Engineer: A phenylalanine on one of the target's helices meets side chains from both helices of our 75-residue minibinder. The target is a thioredoxin-like fold domain-containing protein from an Acidobacteriota bacterium.

Target sequence: MDAEVYPQQYVANFISEHFVPVKIHIKERPQDFGRFKAEWTPTLILAEPDGTERHRLVGYLPAEDFLAQIELGLAKAAFGRLQFEQARAAFQAVADKYLQTDAAPEAVYWAAVSGYKATSNPEFLKKGGSLLRDKWPNGEWAKKSSVWVS

Starting binder: SSEEEMERATVENMSKGFTQVMRERGLKATATMRMEKDGSLMVLVPKEEPFSEADKETLSDLLNVLAPIARAVFG

Predicted complex (target, then binder):
């Protein structure tokens, strides 16, 4: 058992007493990953960058878009656990609640896939593809789903 | 600078939004976020003792979702 110790500073000791500190590495710093370990960090994976990142010049993110991205990510986590009806409902909620964000067309796409995986009913794909074609005809998600509609 | 102001505003939006999602999911805590000098995003979640195992799982899910968002925005 390797107890992770905040090794040095008075400030680090104060933080450990009152907070659960989590550091998210933005740039490629793989050496730092192995040093950060909380007692209960069961599957907290601060994934290393894959090296194919697209750099943004401006770091502004509106509040609604951030909320949409968080909920989209949680729906994707349910999808990854093969909880397809739960994922379908979560993606649908993102699409409904955050319609004016970039998360919405992606959520429609994954809601359709999730519904199909949950039921084996291809109507989920057809309805999702039709909605994407109607609302976001020039977007990548309409292109990806184009084979679902005739 | 304008870039520093936009970064600060984004970190503030993310901190408030993350706290909102935590509370909607039953975690009665406030998250604080700040950009560190080394270019990492520090997230401090107060120890509301004790976190249940469900609370820890919820927080782990949220943090695993936050990381790629932060990298897309600041990377």
């Amino acid at each position: 058992m390797d107890a992770e110790v905040y090794p040095q500073q008075y400030v680090a000791n104060f933080i450990s007493e009152h907070f659960v500190p989590v550091k998210i590495h933005i740039k490629e710093r793989p050496q730092d990953f192995g040093r950060f370990k909380a007692e209960w960090t069961p599957t907290l994976i601060l994934a290393e960058p894959d090296g194919t990142e697209r750099h943004r010049l401006v770091g502004y993110l509106p509040a609604e878009d951030f909320l949409a991205q968080i909920e989209l990510g949680l729906a994707k986590a349910a999808f990854g656990r093969l909880q397809f009806e739960q994922a379908r409902a979560a993606f649908q909620a993102v699409a409904d609640k955050y319609l004016q964000t970039d998360a919405a067309p992606e959520a429609v796409y994954w809601a359709a896939v999730s519904g199909y995986k949950a039921t084996s009913n291809p109507e989920f794909l057809k309805k999702g593809g039709s909605l994407l074609r109607d609302k976001w005809p020039n977007g990548e998600w309409a292109k990806k789903s184009s084979v679902w509609v005739s | 600078s304008s870039e520093e102001e936009m970064e600060r505003a984004t970190v503030e939006n993310m901190s408030k939004g993350f706290t909102q999602v935590m509370r909607e999911r039953g975690l009665k805590a406030t998250a604080t976020m700040r950009m560190e000098k080394d270019g990492s995003l520090m997230v401090l979640v107060p120890k509301e003792e004790p976190f249940s195992e469900a609370d820890k799982e919820t927080l782990s899910d949220l943090l695993n979702v936050l990381a790629p968002i932060a990298r897309a925005v600041f990377g």

Analyst: That residue is target F66, on a hydrophobic face with L67, I70 and L74. The binder's second strand also pairs with the target strand running through V20, V22 and I24. All structures and binding outcomes here are computed, not measured.

Engineer: For the first round, how does Q20R+V65R compare with the starting design?

Analyst: It probably underperforms badly, with no reliable pose predicted. Binder Q20 originally rests on target L67, and binder V65 nestles against target I70, G73 and L74. A long, charged arginine seems ill suited to that snug hydrophobic spot, though either substitution could be responsible.

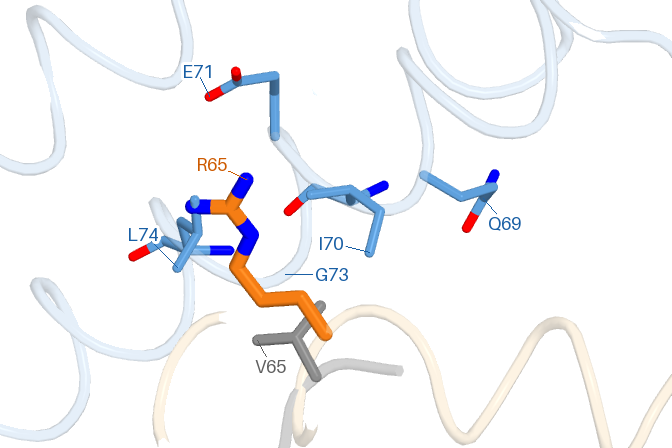
V65R on the earlier pose near target I70, G73 and L74, with the old side chain gray, the new one orange and target residues blue. These views use one predicted model apiece and draw its polar contacts as dashes; the text counts only contacts that most of the models share.

Engineer: Does Q20F+R25L improve predicted recognition?

Analyst: No, predicted recognition worsens sharply, and no convincing complex forms. Leucine cannot keep binder R25's salt bridge to target E71, and phenylalanine adds bulk where Q20 meets target L67. Either could outweigh the added hydrophobicity.

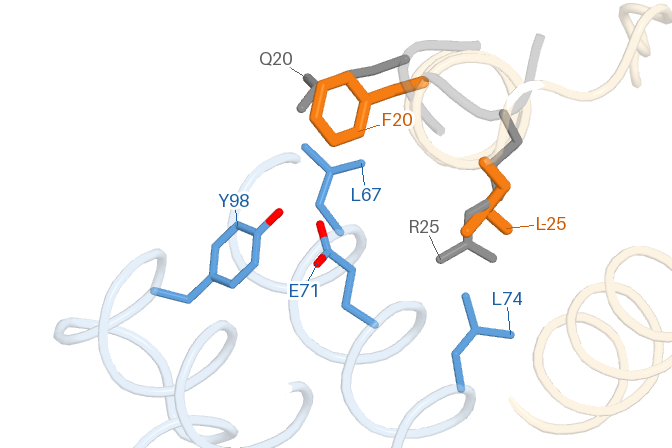
Q20F+R25L beside target L67, E71 and L74.

Engineer: Is N13I+P46E expected to bind more tightly or more loosely?

Analyst: More tightly, by prediction, so both substitutions carry forward. On the binder's first helix, I13 gives up asparagine's hydrogen bond to the target L61 backbone but stays against target A63, a natural partner for a nonpolar group. E46, like the proline, touches target F19.

The following binder loop gains contacts: E48 and P50 with target H18, and F51 a backbone hydrogen bond with target E17. Removing proline may let that loop settle, though neither substitution is isolated. Binder T10 stops packing on target L61, and binder F74 on target I26.

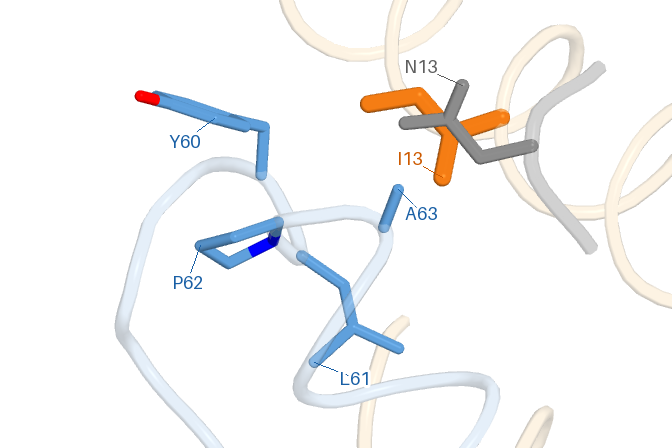
N13I near target Y60, L61, P62 and A63.

Engineer: Which better describes M6Q+A67T, a stronger or a weaker predicted binder than the best design so far?

Analyst: A stronger predicted binder, and both substitutions stay. Binder position 6 moves from target Y60 to G59. On the second helix, T67 keeps alanine's contact with target I24, and its small branched side chain may fill that space better. Binder F74 regains target I26 as L41 loses it, and binder F51 now leans on target E17. The credit cannot be divided.

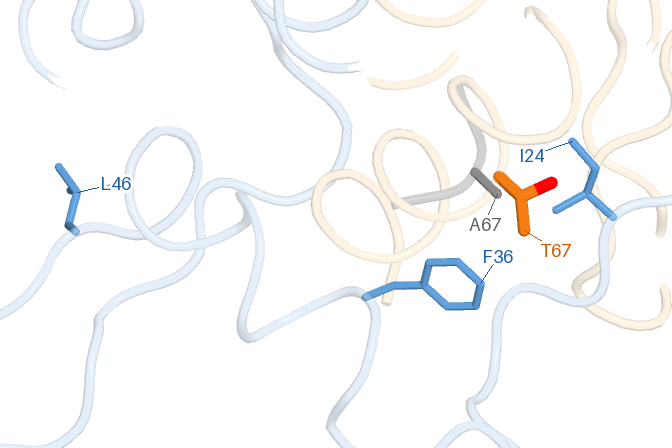
A67T among target I24, F36 and L46.

Engineer: Evaluate I13V+P68E against the best design so far.

Analyst: It probably outperforms it, and becomes the new reference. Binder V13 still touches target A63, so a smaller branch seems sufficient. Binder P68 has no consistent partner, whereas E68 reaches target P42, and binder L41 now packs against target I24. Replacing proline may also regularize the second helix, but that is an inference from a paired change.

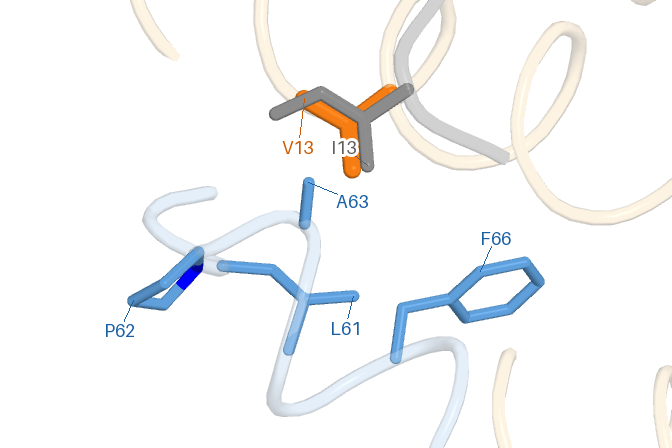
I13V beside target L61, P62, A63 and F66.

Engineer: Does R25L+F74E give better predicted recognition?

Analyst: No, it is predicted to be far worse, with no dependable pose. In the best design so far, binder R25 pairs with target E71 and lies against L74, while binder F74 covers target I26. The variant removes the arginine's charge and puts a carboxylate beside a hydrophobic residue, both plausible costs.

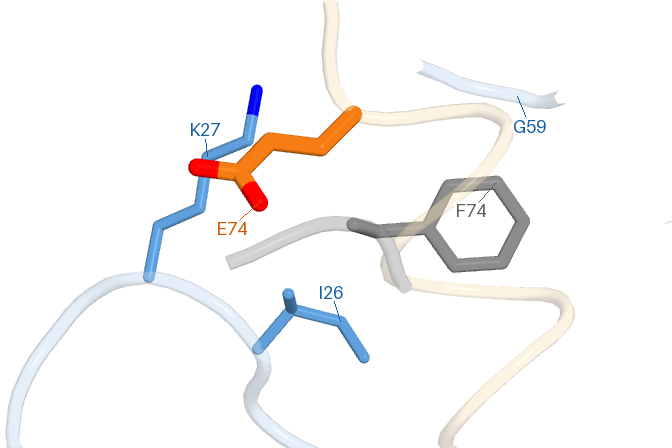
F74E on the earlier pose, near target I26, K27 and G59.

Engineer: Should L41Y+E68W bind more tightly or more loosely in the model?

Analyst: Far more loosely, and the model finds no settled arrangement. Binder L41 both hydrogen-bonds to the backbone of target I24 and packs against that residue, while binder E68 touches target P42. Large aromatic rings may crowd these places.

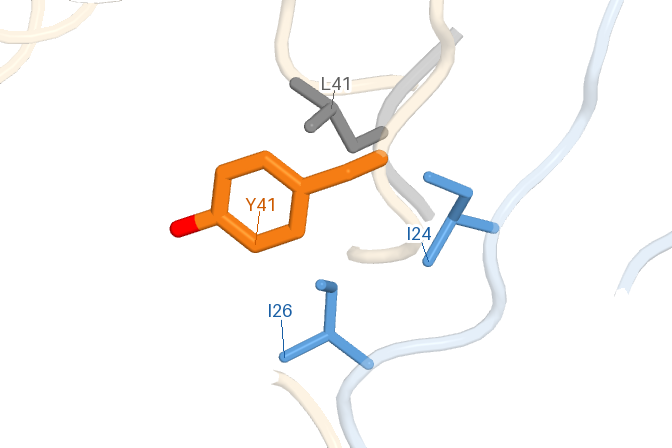
L41Y on the earlier pose, beside target I24 and I26.

Engineer: Is V43R+V45K a stronger or a weaker predicted binder?

Analyst: A much weaker one, without a credible predicted pose. Binder V43 and V45 pair through their backbones with target V22 and V20. Valine favors strands and suits those nonpolar neighbors, so long, charged replacements probably disturb the pairing even though the bonds belong to the backbone.

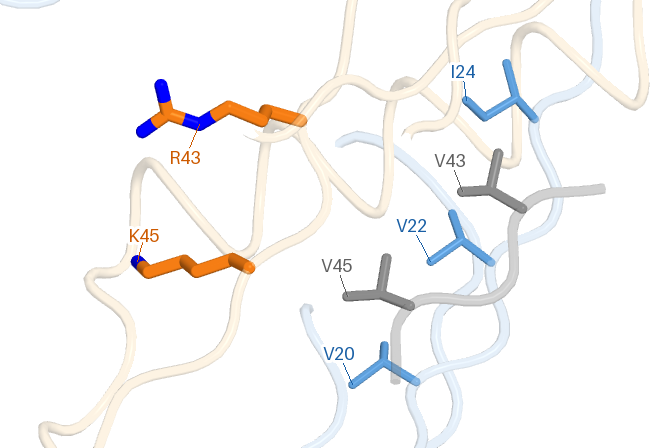
V43R+V45K on the earlier pose, along target V20, V22 and I24.

Engineer: How does V45G+E53D compare with the best design so far?

Analyst: It probably falls far short. Binder G45 keeps the backbone bond to target V20, and position 53 has no regular partner before or after. Yet the pose shifts, and binder T10, R25 and L44 lose contacts with target G59, L74 and F19, respectively. Glycine's flexibility may leave the strand poorly supported.

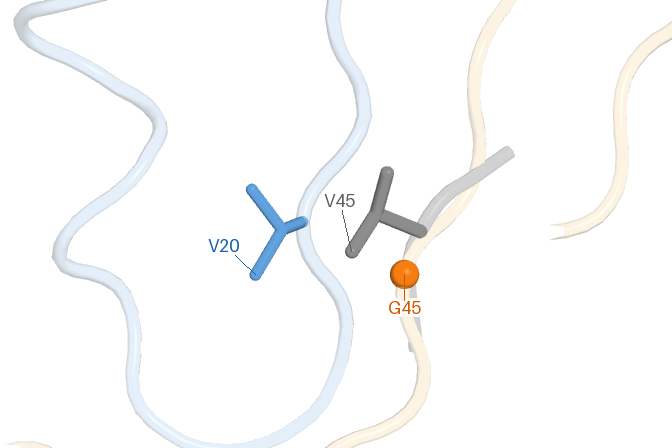
V45G opposite target V20.

Engineer: Does M14I+G17F improve recognition in the prediction?

Analyst: No, predicted recognition drops steeply. Binder M14 reaches target L61 and F66, but I14 holds neither. Binder G17 only grazes target F66 and L67, whereas F17 presses on target W40, A63 and F66. The binder shifts, its V13 leaving target A63 and its Q20 leaving L67. The ring may wedge the first helix out of place despite making new contacts.

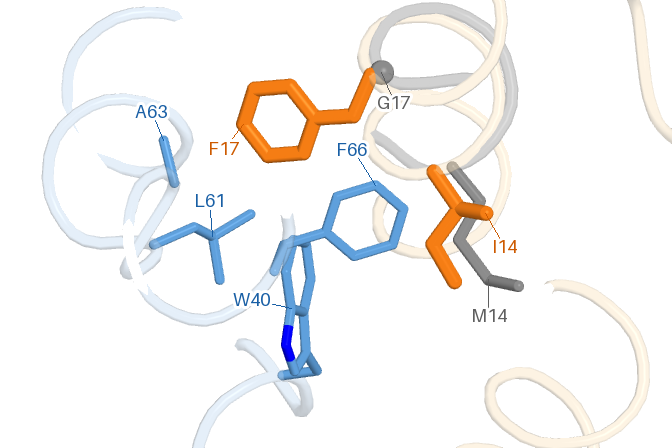
M14I+G17F near target W40, L61, A63 and F66, with the old binder laid onto the new pose.

Engineer: Is the expected binding of Q20V+L41Y tighter or looser?

Analyst: Much looser, by prediction, with no trustworthy pose. The substitutions alter the binder's contacts with target L67 and I24, respectively. Both L41Y variants fare poorly, suggesting tyrosine is too bulky for this strand position, but each carries another change.

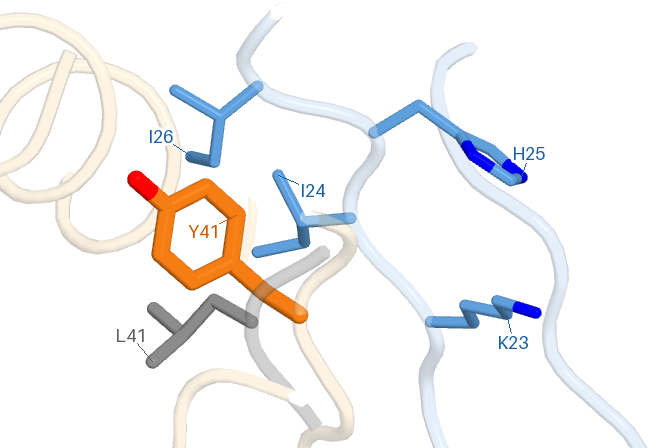
L41Y on the earlier pose, along target K23, I24, H25 and I26.

Engineer: Which describes L44M+L62R in the model, stronger or weaker?

Analyst: Far weaker in the model, which cannot place it reliably. Binder L44 normally lies over target F19 and P21, and binder L62 against target L74. Methionine stays nonpolar, so arginine's charge on the hydrophobic face is the likelier problem.

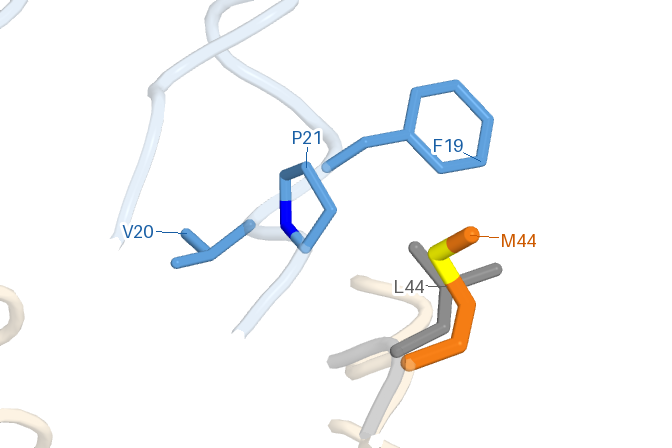
L44M on the earlier pose, beside target F19, V20 and P21.

Engineer: Evaluate G39T+V43N against the best design so far.

Analyst: It probably does much worse, and no clear pose emerges. Binder G39 only brushes target I26, and threonine may not suit a glycine's place at the start of the strand. Asparagine is polar and a poorer strand former than the valine pairing with target V22. As with V43R, losing that valine accompanies a large predicted decline.

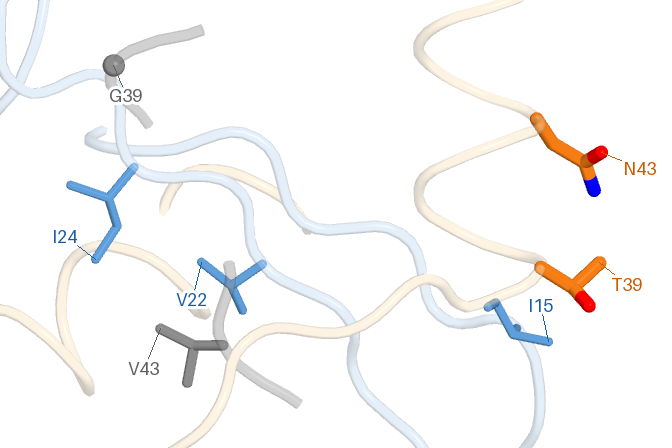
G39T+V43N on the earlier pose, near target I15, V22 and I24.

Engineer: Does E46Q+T67N improve predicted recognition?

Analyst: No, the prediction is far poorer. Binder Q46 still touches target F19, but N67 only skims target I24 and F36, where threonine packs on I24. The pose moves, binder R71 loses target H25 and I26, and binder K47 loses a hydrogen bond to target H18. Alanine and threonine both offer a methyl group at position 67, which asparagine lacks, and that may matter.

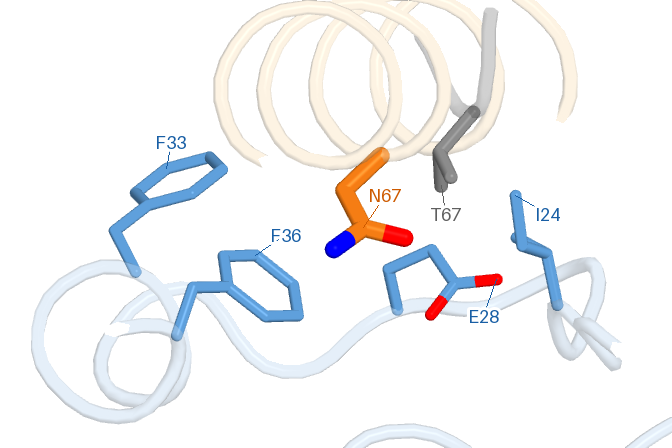
T67N near target I24, E28, F33 and F36, with the old binder laid onto the new pose.

Engineer: Is S40I+V65N predicted to bind more tightly or more loosely?

Analyst: Far more loosely, with no well-defined predicted complex. Isoleucine adds bulk where binder S40 meets target K23. Asparagine, like arginine earlier, puts a polar group where binder V65 meets target I70, G73 and L74, which suggests this spot prefers a nonpolar occupant.

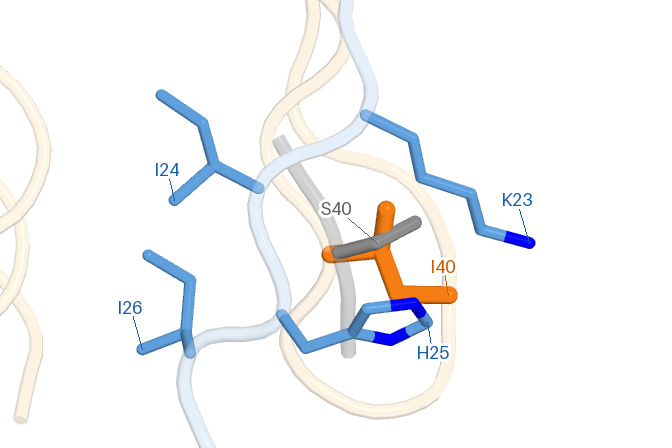
S40I on the earlier pose, beside target K23, I24, H25 and I26.

Engineer: Is D55V+L62Y a stronger or a weaker predicted binder?

Analyst: A much weaker predicted binder. Position 55 has no lasting target contact either way, and binder Y62 still meets target L74. The pose shifts, however. Binder E24 gains a salt bridge to target K97, while binder E48 and F51 lose their holds on target H18 and E17. The larger ring may displace the binder, though the local contacts do not explain the loss.

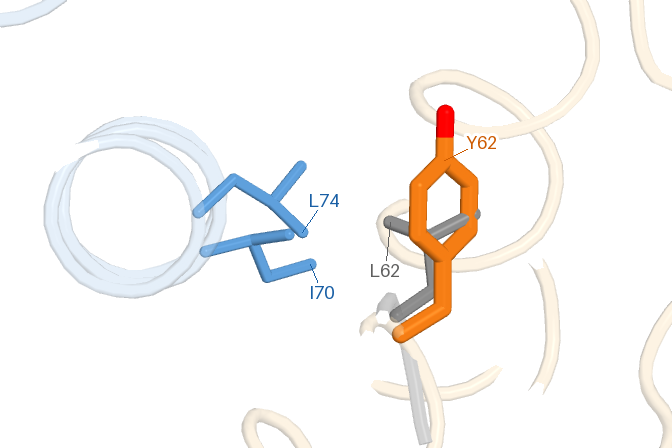
L62Y against target I70 and L74.

Engineer: How does F18K+E57H compare with the best design so far?

Analyst: It probably underperforms by a wide margin, and its placement is uncertain. Binder F18 lies against target F66, while binder E57 has no persistent partner. Trading that aromatic contact for a charged lysine is the more plausible cause.

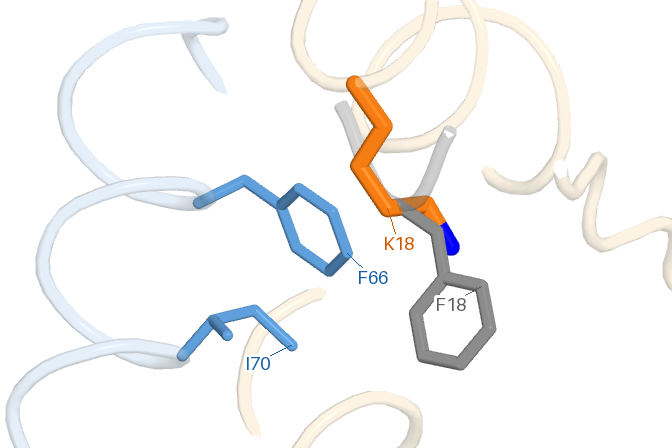
F18K on the earlier pose, near target F66 and I70.

Engineer: Does L44M+E68L improve predicted recognition?

Analyst: No, predicted recognition is about the same, so neither substitution is kept. Binder M44 retains target F19 but loses P21, and binder position 68 trades target P42 for I45. Methionine looks tolerable, which points further toward L62R in the earlier pair. Position 68 apparently does not need a negative charge.

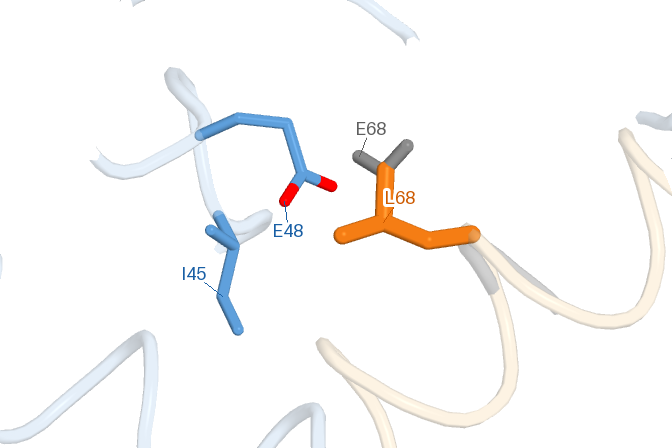
E68L near target I45 and E48, with the old binder laid onto the new pose.

Engineer: Is R25S+A70T expected to bind more tightly or more loosely?

Analyst: Much more loosely, by prediction. Binder S25 loses the salt bridge to target E71 and scarcely reaches L74. Binder T70 packs against target I26, which alanine only grazes, and the shifted pose gives binder E7 a salt bridge to target R56. These gains apparently fail to compensate. Every variant lacking R25 fares poorly, though none isolates it.

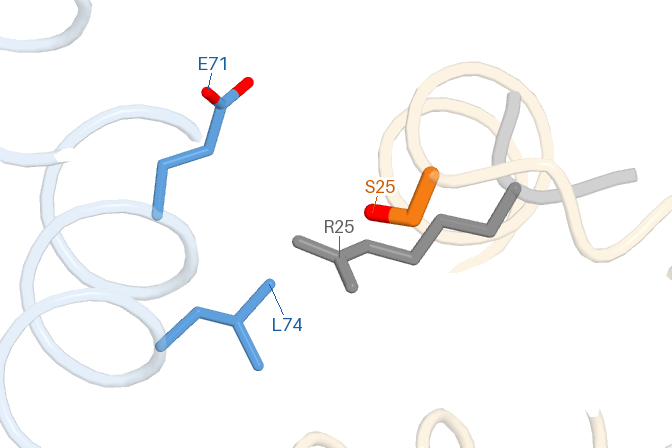
R25S beside target E71 and L74.

Engineer: Which design is best overall?

Analyst: The one from round five, carrying M6Q+N13V+P46E+A67T+P68E. It is predicted to bind far better than the start, with a confidently modelled interface.

Final binder: SSEEEQERATVEVMSKGFTQVMRERGLKATATMRMEKDGSLMVLVEKEEPFSEADKETLSDLLNVLTEIARAVFG

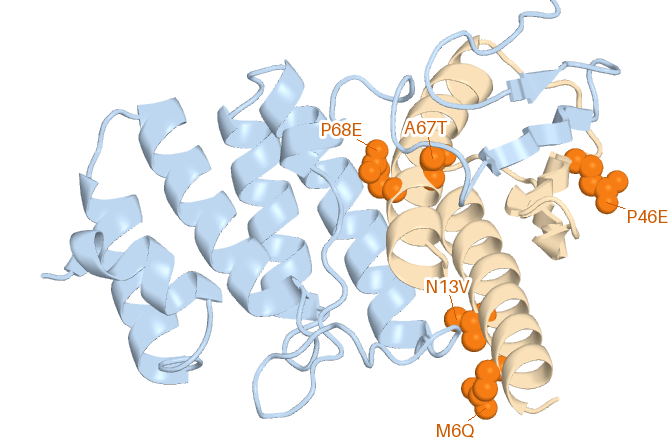
The whole final complex, with the target pale blue, the binder pale orange and side chains that differ from the start as orange spheres.

Engineer: What does this target want from a binder?

Analyst: The predictions favor a strand with compact hydrophobic residues, binder L41, V43 and V45, paired with target I24, V22 and V20, followed by a loop that grips target E17 and H18. They favor binder M14 and F18 on target F66, L62 and V65 around target L74, and F74 on target I26, with binder R25 supplying a positive charge for target E71.

Small branched side chains suit binder position 13, against target A63, and position 67, against target I24. Designs without proline at binder positions 46 and 68 are also favored. Since all substitutions come in pairs, individual preferences remain inferences. The predictions argue against charged or polar replacements on the hydrophobic face, glycine or charge at the pairing valines, and large rings at binder positions 17, 41 and 62.